# A nanobody against chicken Thy-1

## The starting design

The target is Thy-1 membrane glycoprotein from Gallus gallus: QMIRDLSACLLGQSLRVDCRYENKTSNPLTYEFSLTRQQKHIIQSTISVSENVYRNRANVTMHKNLVCLYLHSFTTSDEGVYMCELKATNDYTGNQIKNITVIKDKLEKC

The starting nanobody is: QVQLQESGGGLVQAGGSLRLSCAASGNIFSLNLMGWYRQAPGKEREFVAAIYLNGITKYADSVKGRFTISRDNAKNTVYLQMNSLKPEDTAVYYCASGGEKYWGQGTQVTVSS

Predicted complex (target, then binder):
Amino acid sequence: QMIRDLSACLLGQSLRVDCRYENKTSNPLTYEFSLTRQQKHIIQSTISVSENVYRNRANVTMHKNLVCLYLHSFTTSDEGVYMCELKATNDYTGNQIKNITVIKDKLEKC
Amino acid sequence: QVQLQESGGGLVQAGGSLRLSCAASGNIFSLNLMGWYRQAPGKEREFVAAIYLNGITKYADSVKGRFTISRDNAKNTVYLQMNSLKPEDTAVYYCASGGEKYWGQGTQVTVSS
């Protein structure tokens, strides 16, 4: 409901994951991006500690109706199920979660 | 496990300025999103401003152009510069982190006409 779409593309050597949402409030968002292969790995989050291997290789940008994850130096070892979780602070009854399976050879260029 | 301490509140005349500080200690993962909220007597707590670790900022419409949030990550401190203050800005101001998981005790800001 909040998240309208989750998509991924290659930007040079980086994976870009676009988490598009409808803004229902002016309050800031909490976000969490994670990758699941055999287990969940937190990449960037306003809620939880990101893993060291991702902390320095990833960043998040925020735009109108869009939260983007950039994962630099993307390789096939980073393939798996990417998840975007969003929640507006102070005003939302539940989290919104979407995921997408990312396979390097199937990604389009941004 | 995060402790937040606000400072810098006080009494100021309309049109004046104040700078609030929020010193944070404890687990650093909850400091990725920090913000300021306020509550006037008889009203619900409302969002004022927020700043993410990467420097992205958000503001309530009522304070845009007058208030500026900033952070010093080396000191784990967040600041709220409040300019062009109005009597309507009178409230207890709270620092929050971790998407509103942790709260300070608040600092009173009173704007007199």
């Amino acid at each position: 409901q909040m998240i309208r779409d989750l998509s991924a593309c290659l930007l040079g050597q980086s994976l870009r994951v676009d988490c598009r949402y409808e803004n229902k409030t002016s309050n800031p968002l909490t976000y969490e991006f994670s990758l699941t292969r055999q287990q969940k790995h937190i990449i960037q989050s306003t809620i939880s500690v990101s893993e060291n291997v991702y902390r320095n290789r990833a960043n998040v940008t925020m735009h109108k109706n869009l939260v983007c994850l950039y994962l630099h130096s993307f390789t096939t070892s980073d393939e798996g199920v990417y998840m975007c979780e969003l929640k507006a602070t102070n005003d939302y009854t539940g989290n919104q979660i979407k995921n997408i399976t990312v396979i390097k050879d199937k990604l389009e260029k941004c | 496990q995060v402790q937040l301490q606000e400072s810098g509140g006080g009494l100021v005349q309309a049109g004046g300025s104040l700078r609030l500080s929020c010193a944070a200690s404890g687990n650093i993962f909850s400091l990725n999103l920090m913000g300021w909220y306020r509550q006037a007597p008889g009203k619900e707590r409302e969002f004022v401003a927020a700043i993410y670790l990467n420097g992205i900022t958000k503001y309530a419409d009522s304070v845009k152009g007058r208030f500026t949030i900033s952070r010093d990550n080396a000191k784990n401190t967040v600041y709220l510069q409040m300019n062009s203050l109005k009597p309507e800005d009178t409230a207890v101001y709270y620092c929050a982190s971790g998407g509103e998981k942790y709260w300070g005790q608040g600092t009173q800001v009173t704007v007199s006409s």

Numbering runs sequentially along each chain, without an antibody scheme. All structures and binding outcomes here come from computation, not experiment.

In the binder's CDR1, F29 rests on target V49, L33 on P28 and T46, and N32 on T46 while hydrogen-bonding to the S45 backbone. Framework F47 meets target N27 and P28. In CDR2, A50 touches target P28, Y52 lies against Y31, T46 and M62, and I56 against T61 and M62. Y52 and N54 hydrogen-bond to the target backbone at L29 and V60, respectively. CDR3's E100 leans on target T89.

Every substitution is in the binder and is made on the current lead, initially this design.

## The three loops around target P28 and T46

Problem: In round 1, what is the predicted binding outcome of L to I at position 33 with G to Y at position 99?

Solution: A large predicted reduction. L33 sits on target P28 and T46, while CDR3's G99 only grazes T30 and T89. The variant has no reliable pose. Branching nearer the backbone or adding a ring could each cause crowding, but their effects cannot be separated.

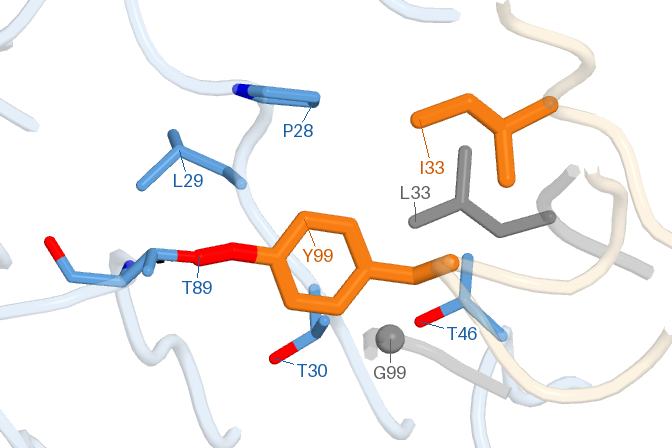
L33I and G99Y near target P28, T30, T46 and T89, with old side chains gray, new ones orange and target residues blue. In every panel, a dashed line is a polar contact in that particular model; the text counts only contacts that most of the models share.

Problem: In round 2, is the variant with L to F at position 33 expected to bind less well than the current lead?

Solution: Yes, weaker binding is predicted, and the model cannot place the variant with confidence. Phenylalanine is also hydrophobic, so leucine's fit against target P28 and T46 probably depends on shape.

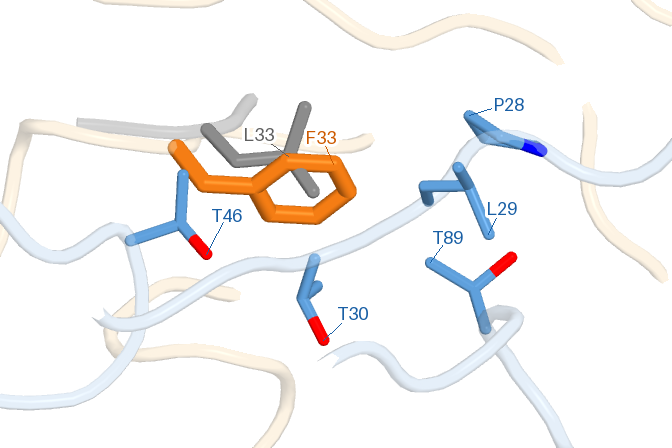
L33F beside target P28, T30 and T46.

Problem: For round 3, tell me whether A to T at position 50 with N to L at position 54 affects binding.

Solution: It seems to: predicted binding weakens sharply, with no dependable pose. Threonine adds bulk where alanine meets target P28, and leucine's side chain cannot hydrogen-bond as asparagine might to the V60 backbone. Either could be responsible.

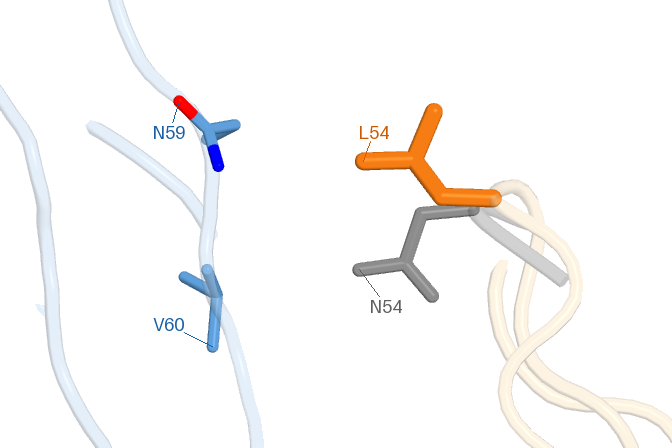
N54L near target N59 and V60, with the variant laid onto the earlier pose.

Problem: What does Y to K at position 52 do to binding in round 4?

Solution: The prediction is a large reduction, and the pose becomes uncertain. Tyrosine bonds to the target's L29 backbone and lies against Y31, T46 and M62. A flexible, charged lysine likely replaces that flat ring poorly.

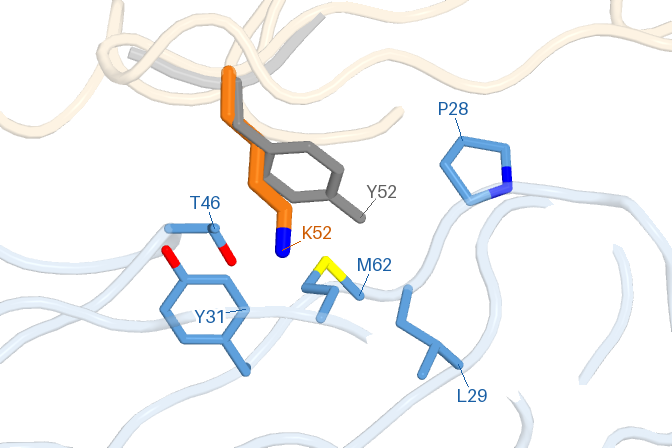
Y52K overlaid on the earlier pose, among target L29, Y31, T46 and M62.

Problem: Is round 5's variant, N to G at position 32 with Y to F at position 52, predicted to bind less well than the current lead?

Solution: Yes, weaker binding is expected, with no trustworthy pose. Glycine removes the side chain beside target S45 and T46. Phenylalanine keeps the ring but lacks the hydroxyl that presumably bonds to the L29 backbone. Neither loss is tested alone.

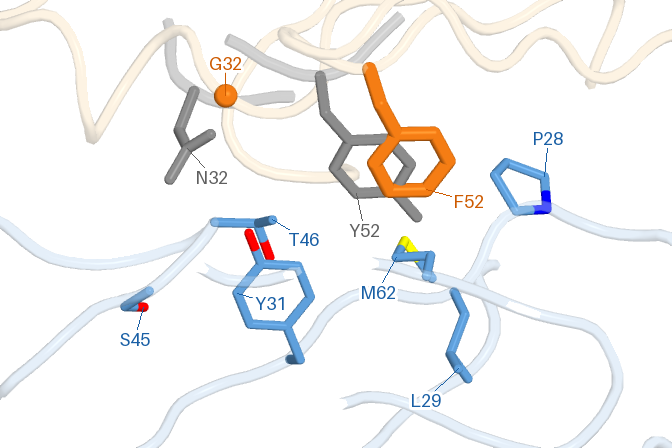
N32G and Y52F near target L29, Y31, S45 and T46.

Problem: Tell me whether round 6's G to P at position 99 affects binding.

Solution: It seems to: modelled binding weakens, and no clear pose emerges. G99 merely brushes target T30 and T89, so contacts explain little. CDR3 may need a backbone shape that glycine allows and proline forbids.

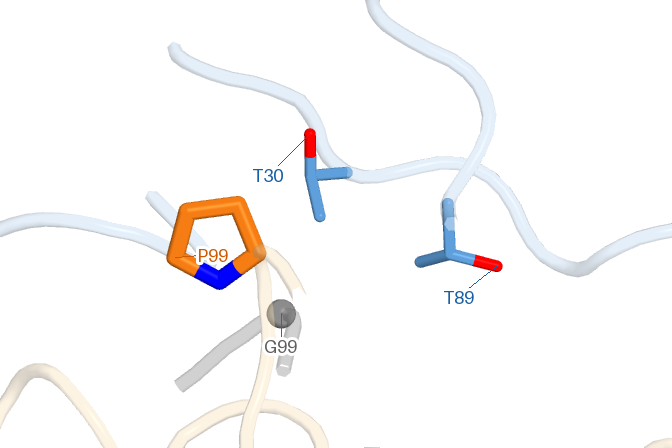
G99P beside target T30 and T89.

## CDR2 and its surroundings

Problem: In round 7, what is the predicted binding outcome of I to Y at position 56?

Solution: A large predicted improvement, and this becomes the current lead. Isoleucine touches target T61 and M62, whereas tyrosine spans M62, H63 and K64. Its broad ring plausibly covers this stretch better. Binder N54 now rests on T61 and moves its hydrogen bond from the V60 backbone to that of M62, while binder F29 gains contact with I47.

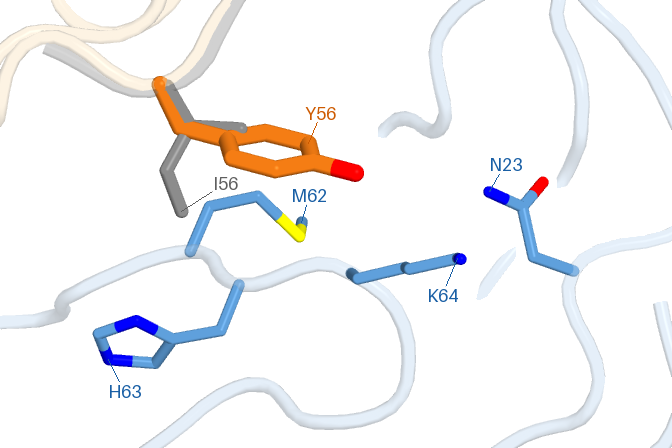
I56Y near target M62, H63 and K64, with the old binder laid onto the new pose.

Problem: In round 8, is Y to R at position 52 with Y to M at position 56 expected to weaken binding?

Solution: Yes, much weaker binding is predicted, without a settled pose. Y52's ring against target Y31 and M62 and Y56's against M62 through K64 both give way to flexible chains, which probably fit less snugly. Their shares of the loss are unknown.

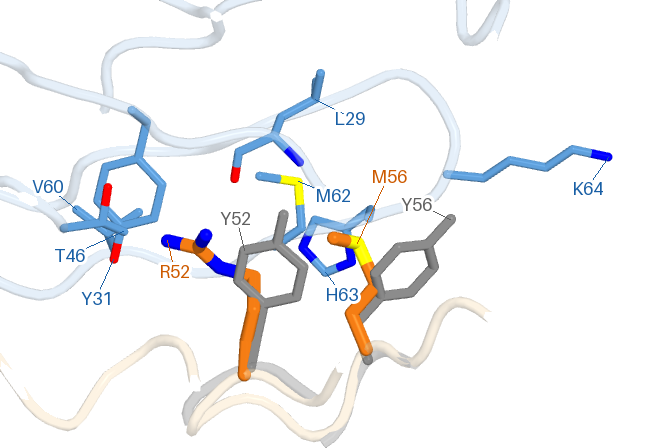
Y52R and Y56M overlaid on the earlier pose, near target L29, Y31, M62, H63 and K64.

Problem: For round 9, tell me whether I to V at position 28 with K to T at position 58 affects binding.

Solution: It seems to: predicted binding improves, and both are kept in the current lead. CDR1 position 28 has no lasting target contact either way. K58 hydrogen-bonds to target N23 and the T25 and N27 backbones and touches S26 and N27. T58 instead bonds to the S26 backbone and rests on P28.

Binder N32 regains its contacts with target S45 and T46, while binder D61 loses a bond to S26. The shorter threonine may let the surfaces settle together despite fewer hydrogen bonds, though no variant separates it from V28.

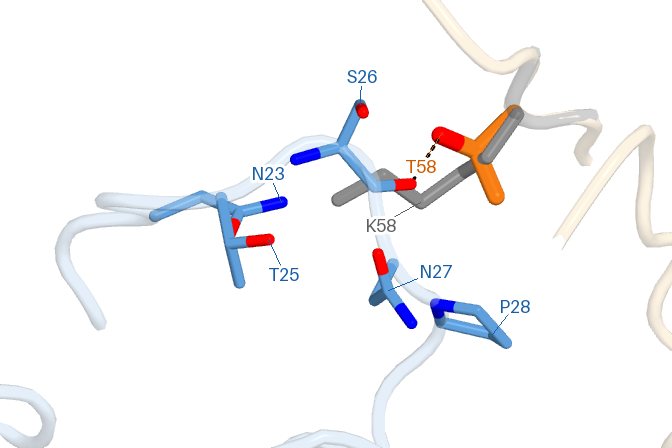
K58T beside target N23, T25, S26, N27 and P28.

Problem: What does round 10's A to I at position 50 with G to S at position 98 do to binding?

Solution: It brings a large predicted reduction. I50 still touches target P28, and CDR3's S98 skims T46 where glycine skimmed I47 too. Elsewhere, binder L33 loses target P28, F47 loses N27 and F29 loses V49. Added bulk at either position may prop the surfaces apart.

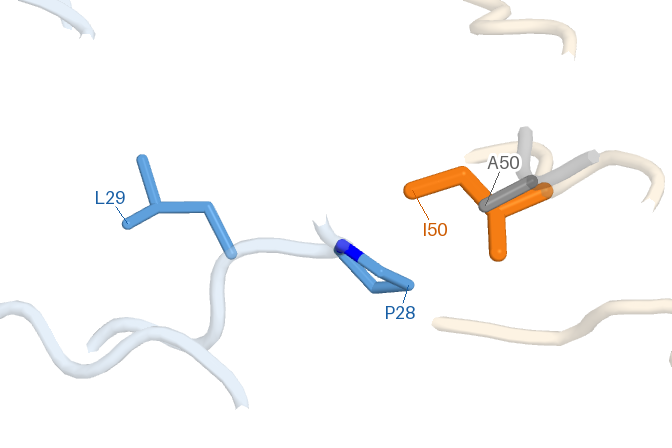
A50I next to target P28 and L29.

Problem: Is round 11's variant, Y to M at position 52 with N to Y at position 54, predicted to bind less well than the current lead?

Solution: Yes, far weaker binding is expected, and the pose is unresolved. Methionine lacks the ring and hydroxyl facing target Y31, M62 and L29. Tyrosine may be too large where N54 meets T61 and the M62 backbone. Either could account for it.

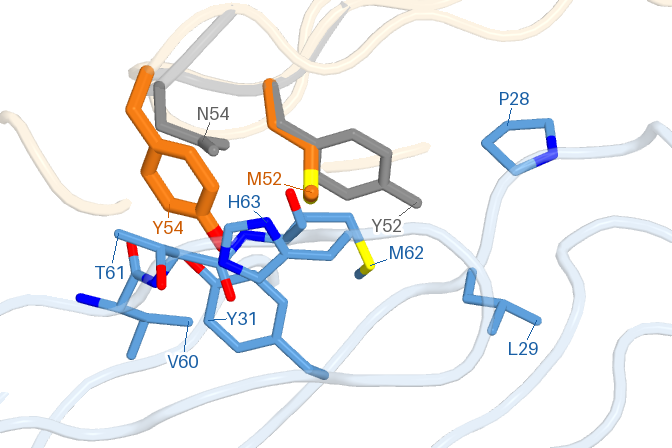
Y52M and N54Y overlaid on the earlier pose, near target L29, Y31, T61 and M62.

Problem: Tell me whether round 12's Y to D at position 52 affects binding.

Solution: It seems to: computed binding falls steeply, with no credible pose. Aspartate is probably too short to reach the target's L29 backbone, and it brings charge to the largely nonpolar surface of Y31 and M62.

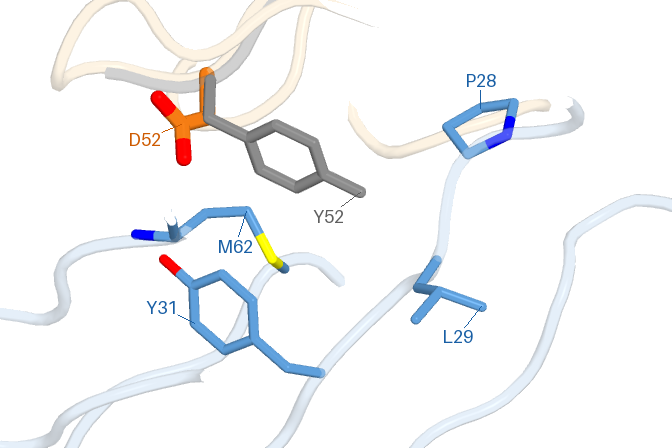
Y52D overlaid on the earlier pose, near target L29, Y31 and M62.

Problem: In round 13, what is the predicted binding outcome of Y to I at position 52?

Solution: A large predicted reduction, again without a firm pose. Hydrophobicity alone appears insufficient against target Y31 and M62, as isoleucine offers neither a flat face nor a hydroxyl for the L29 backbone.

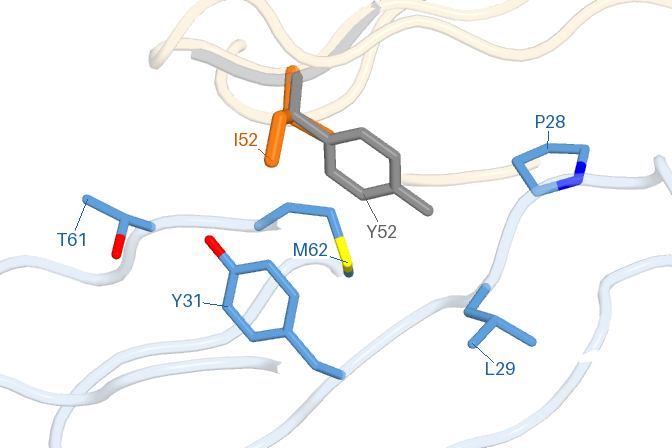
Y52I overlaid on the earlier pose, near target L29, Y31 and M62.

## The loops facing target I47, M62 and P28

Problem: In round 14, is F to K at position 29 with E to D at position 100 expected to weaken binding?

Solution: Yes, much weaker binding is predicted. F29 covers target I47, S48 and V49, whereas lysine lies against R55, a like charge. E100 touches and hydrogen-bonds to target T89, but the shorter aspartate only grazes T89 and N90. Both changes plausibly contribute.

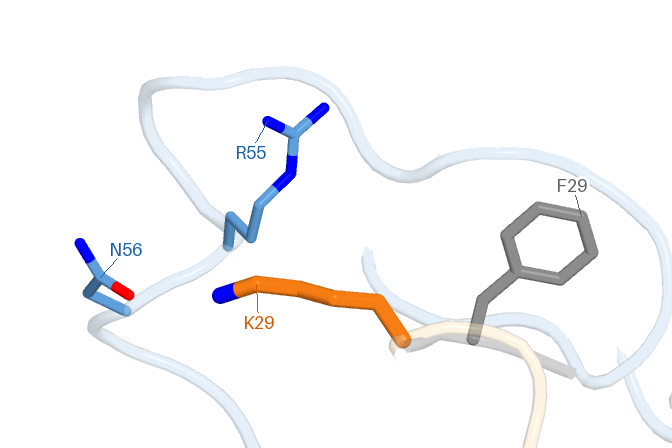
F29K near target R55 and N56, with the old binder laid onto the new pose.

Problem: For round 15, tell me whether Y to I at position 56 affects binding.

Solution: It seems to: predicted binding weakens greatly, and the pose is in doubt. Reversing round 7 removes the ring along target M62, H63 and K64, supporting its value even with V28 and T58 present.

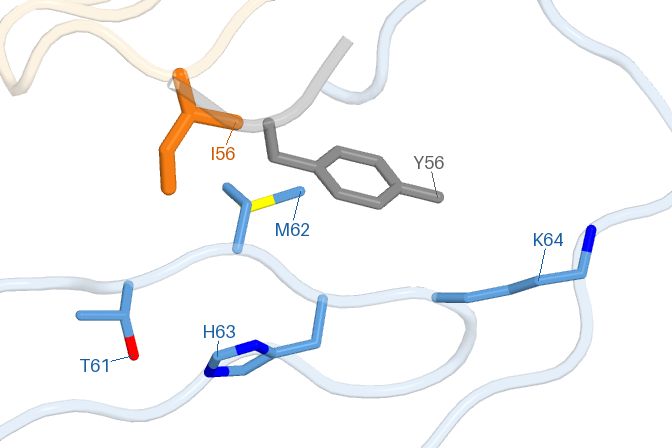
Y56I beside target T61, M62, H63 and K64.

Problem: What does K to P at position 101 do to binding in round 16?

Solution: The prediction is a large reduction. CDR3's K101 hydrogen-bonds to the target's I47 backbone, while proline keeps no stable contact. Proline cannot donate a hydrogen bond and may also bend the loop, since binder E100 stops packing against target T89.

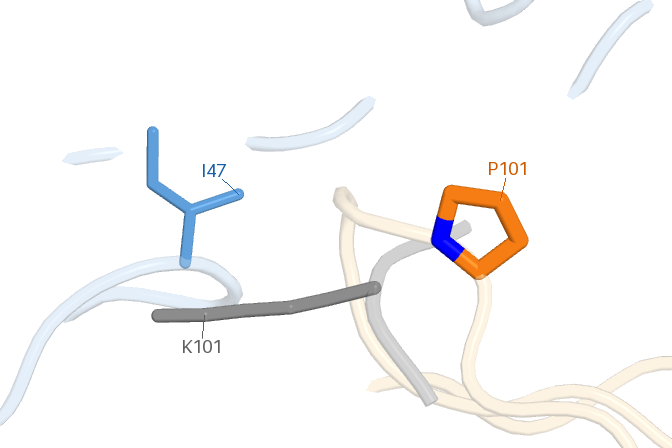
K101P beside target I47.

Problem: In round 17, is the variant with L to F at position 33 predicted to bind less well than the current lead?

Solution: Yes, far weaker binding is expected, with no convincing pose. Leucine now nestles against target T30 as well as P28 and T46. The penalty exceeds round 2's, suggesting a snug site with little room for a ring.

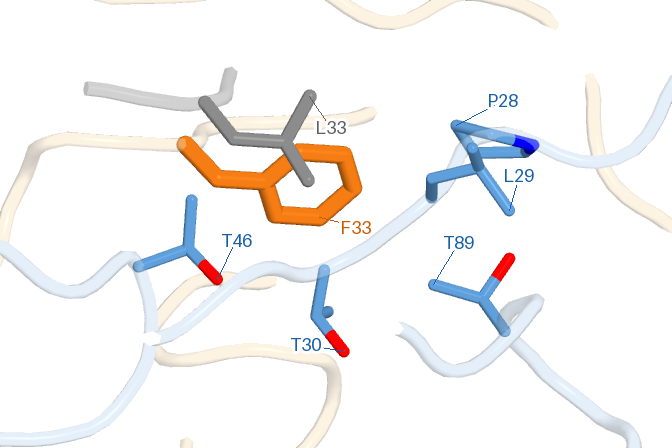
L33F among target P28, T30 and T46.

## The whole interface

The best design is the lead from round 9: QVQLQESGGGLVQAGGSLRLSCAASGNVFSLNLMGWYRQAPGKEREFVAAIYLNGYTTYADSVKGRFTISRDNAKNTVYLQMNSLKPEDTAVYYCASGGEKYWGQGTQVTVSS

It carries I to V at position 28, I to Y at position 56 and K to T at position 58. Its interface is modelled with confidence, and it is predicted to bind far better than the starting design.

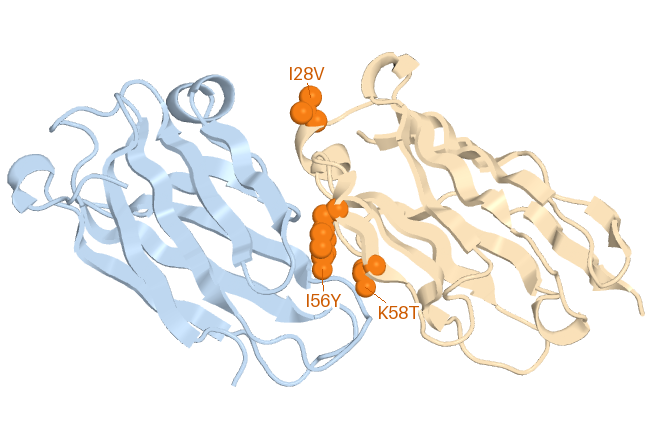
The final complex, with the target pale blue, the binder pale orange and side chains that differ from the start as orange spheres.

The predictions favor two CDR2 tyrosines: Y52 against target Y31, M62 and the L29 backbone, and Y56 along M62 through K64. They also favor leucine at binder position 33, beside target P28, and K101 bonding to the I47 backbone.

On evidence from paired substitutions only, they favor small A50 and T58 around target P28, aromatic F29 over I47 through V49, N32 and N54 bonding to the target backbone, and E100 reaching T89. The predictions argue against charged or aliphatic replacements at binder position 52, extra bulk around target P28, and proline at binder positions 99 and 101.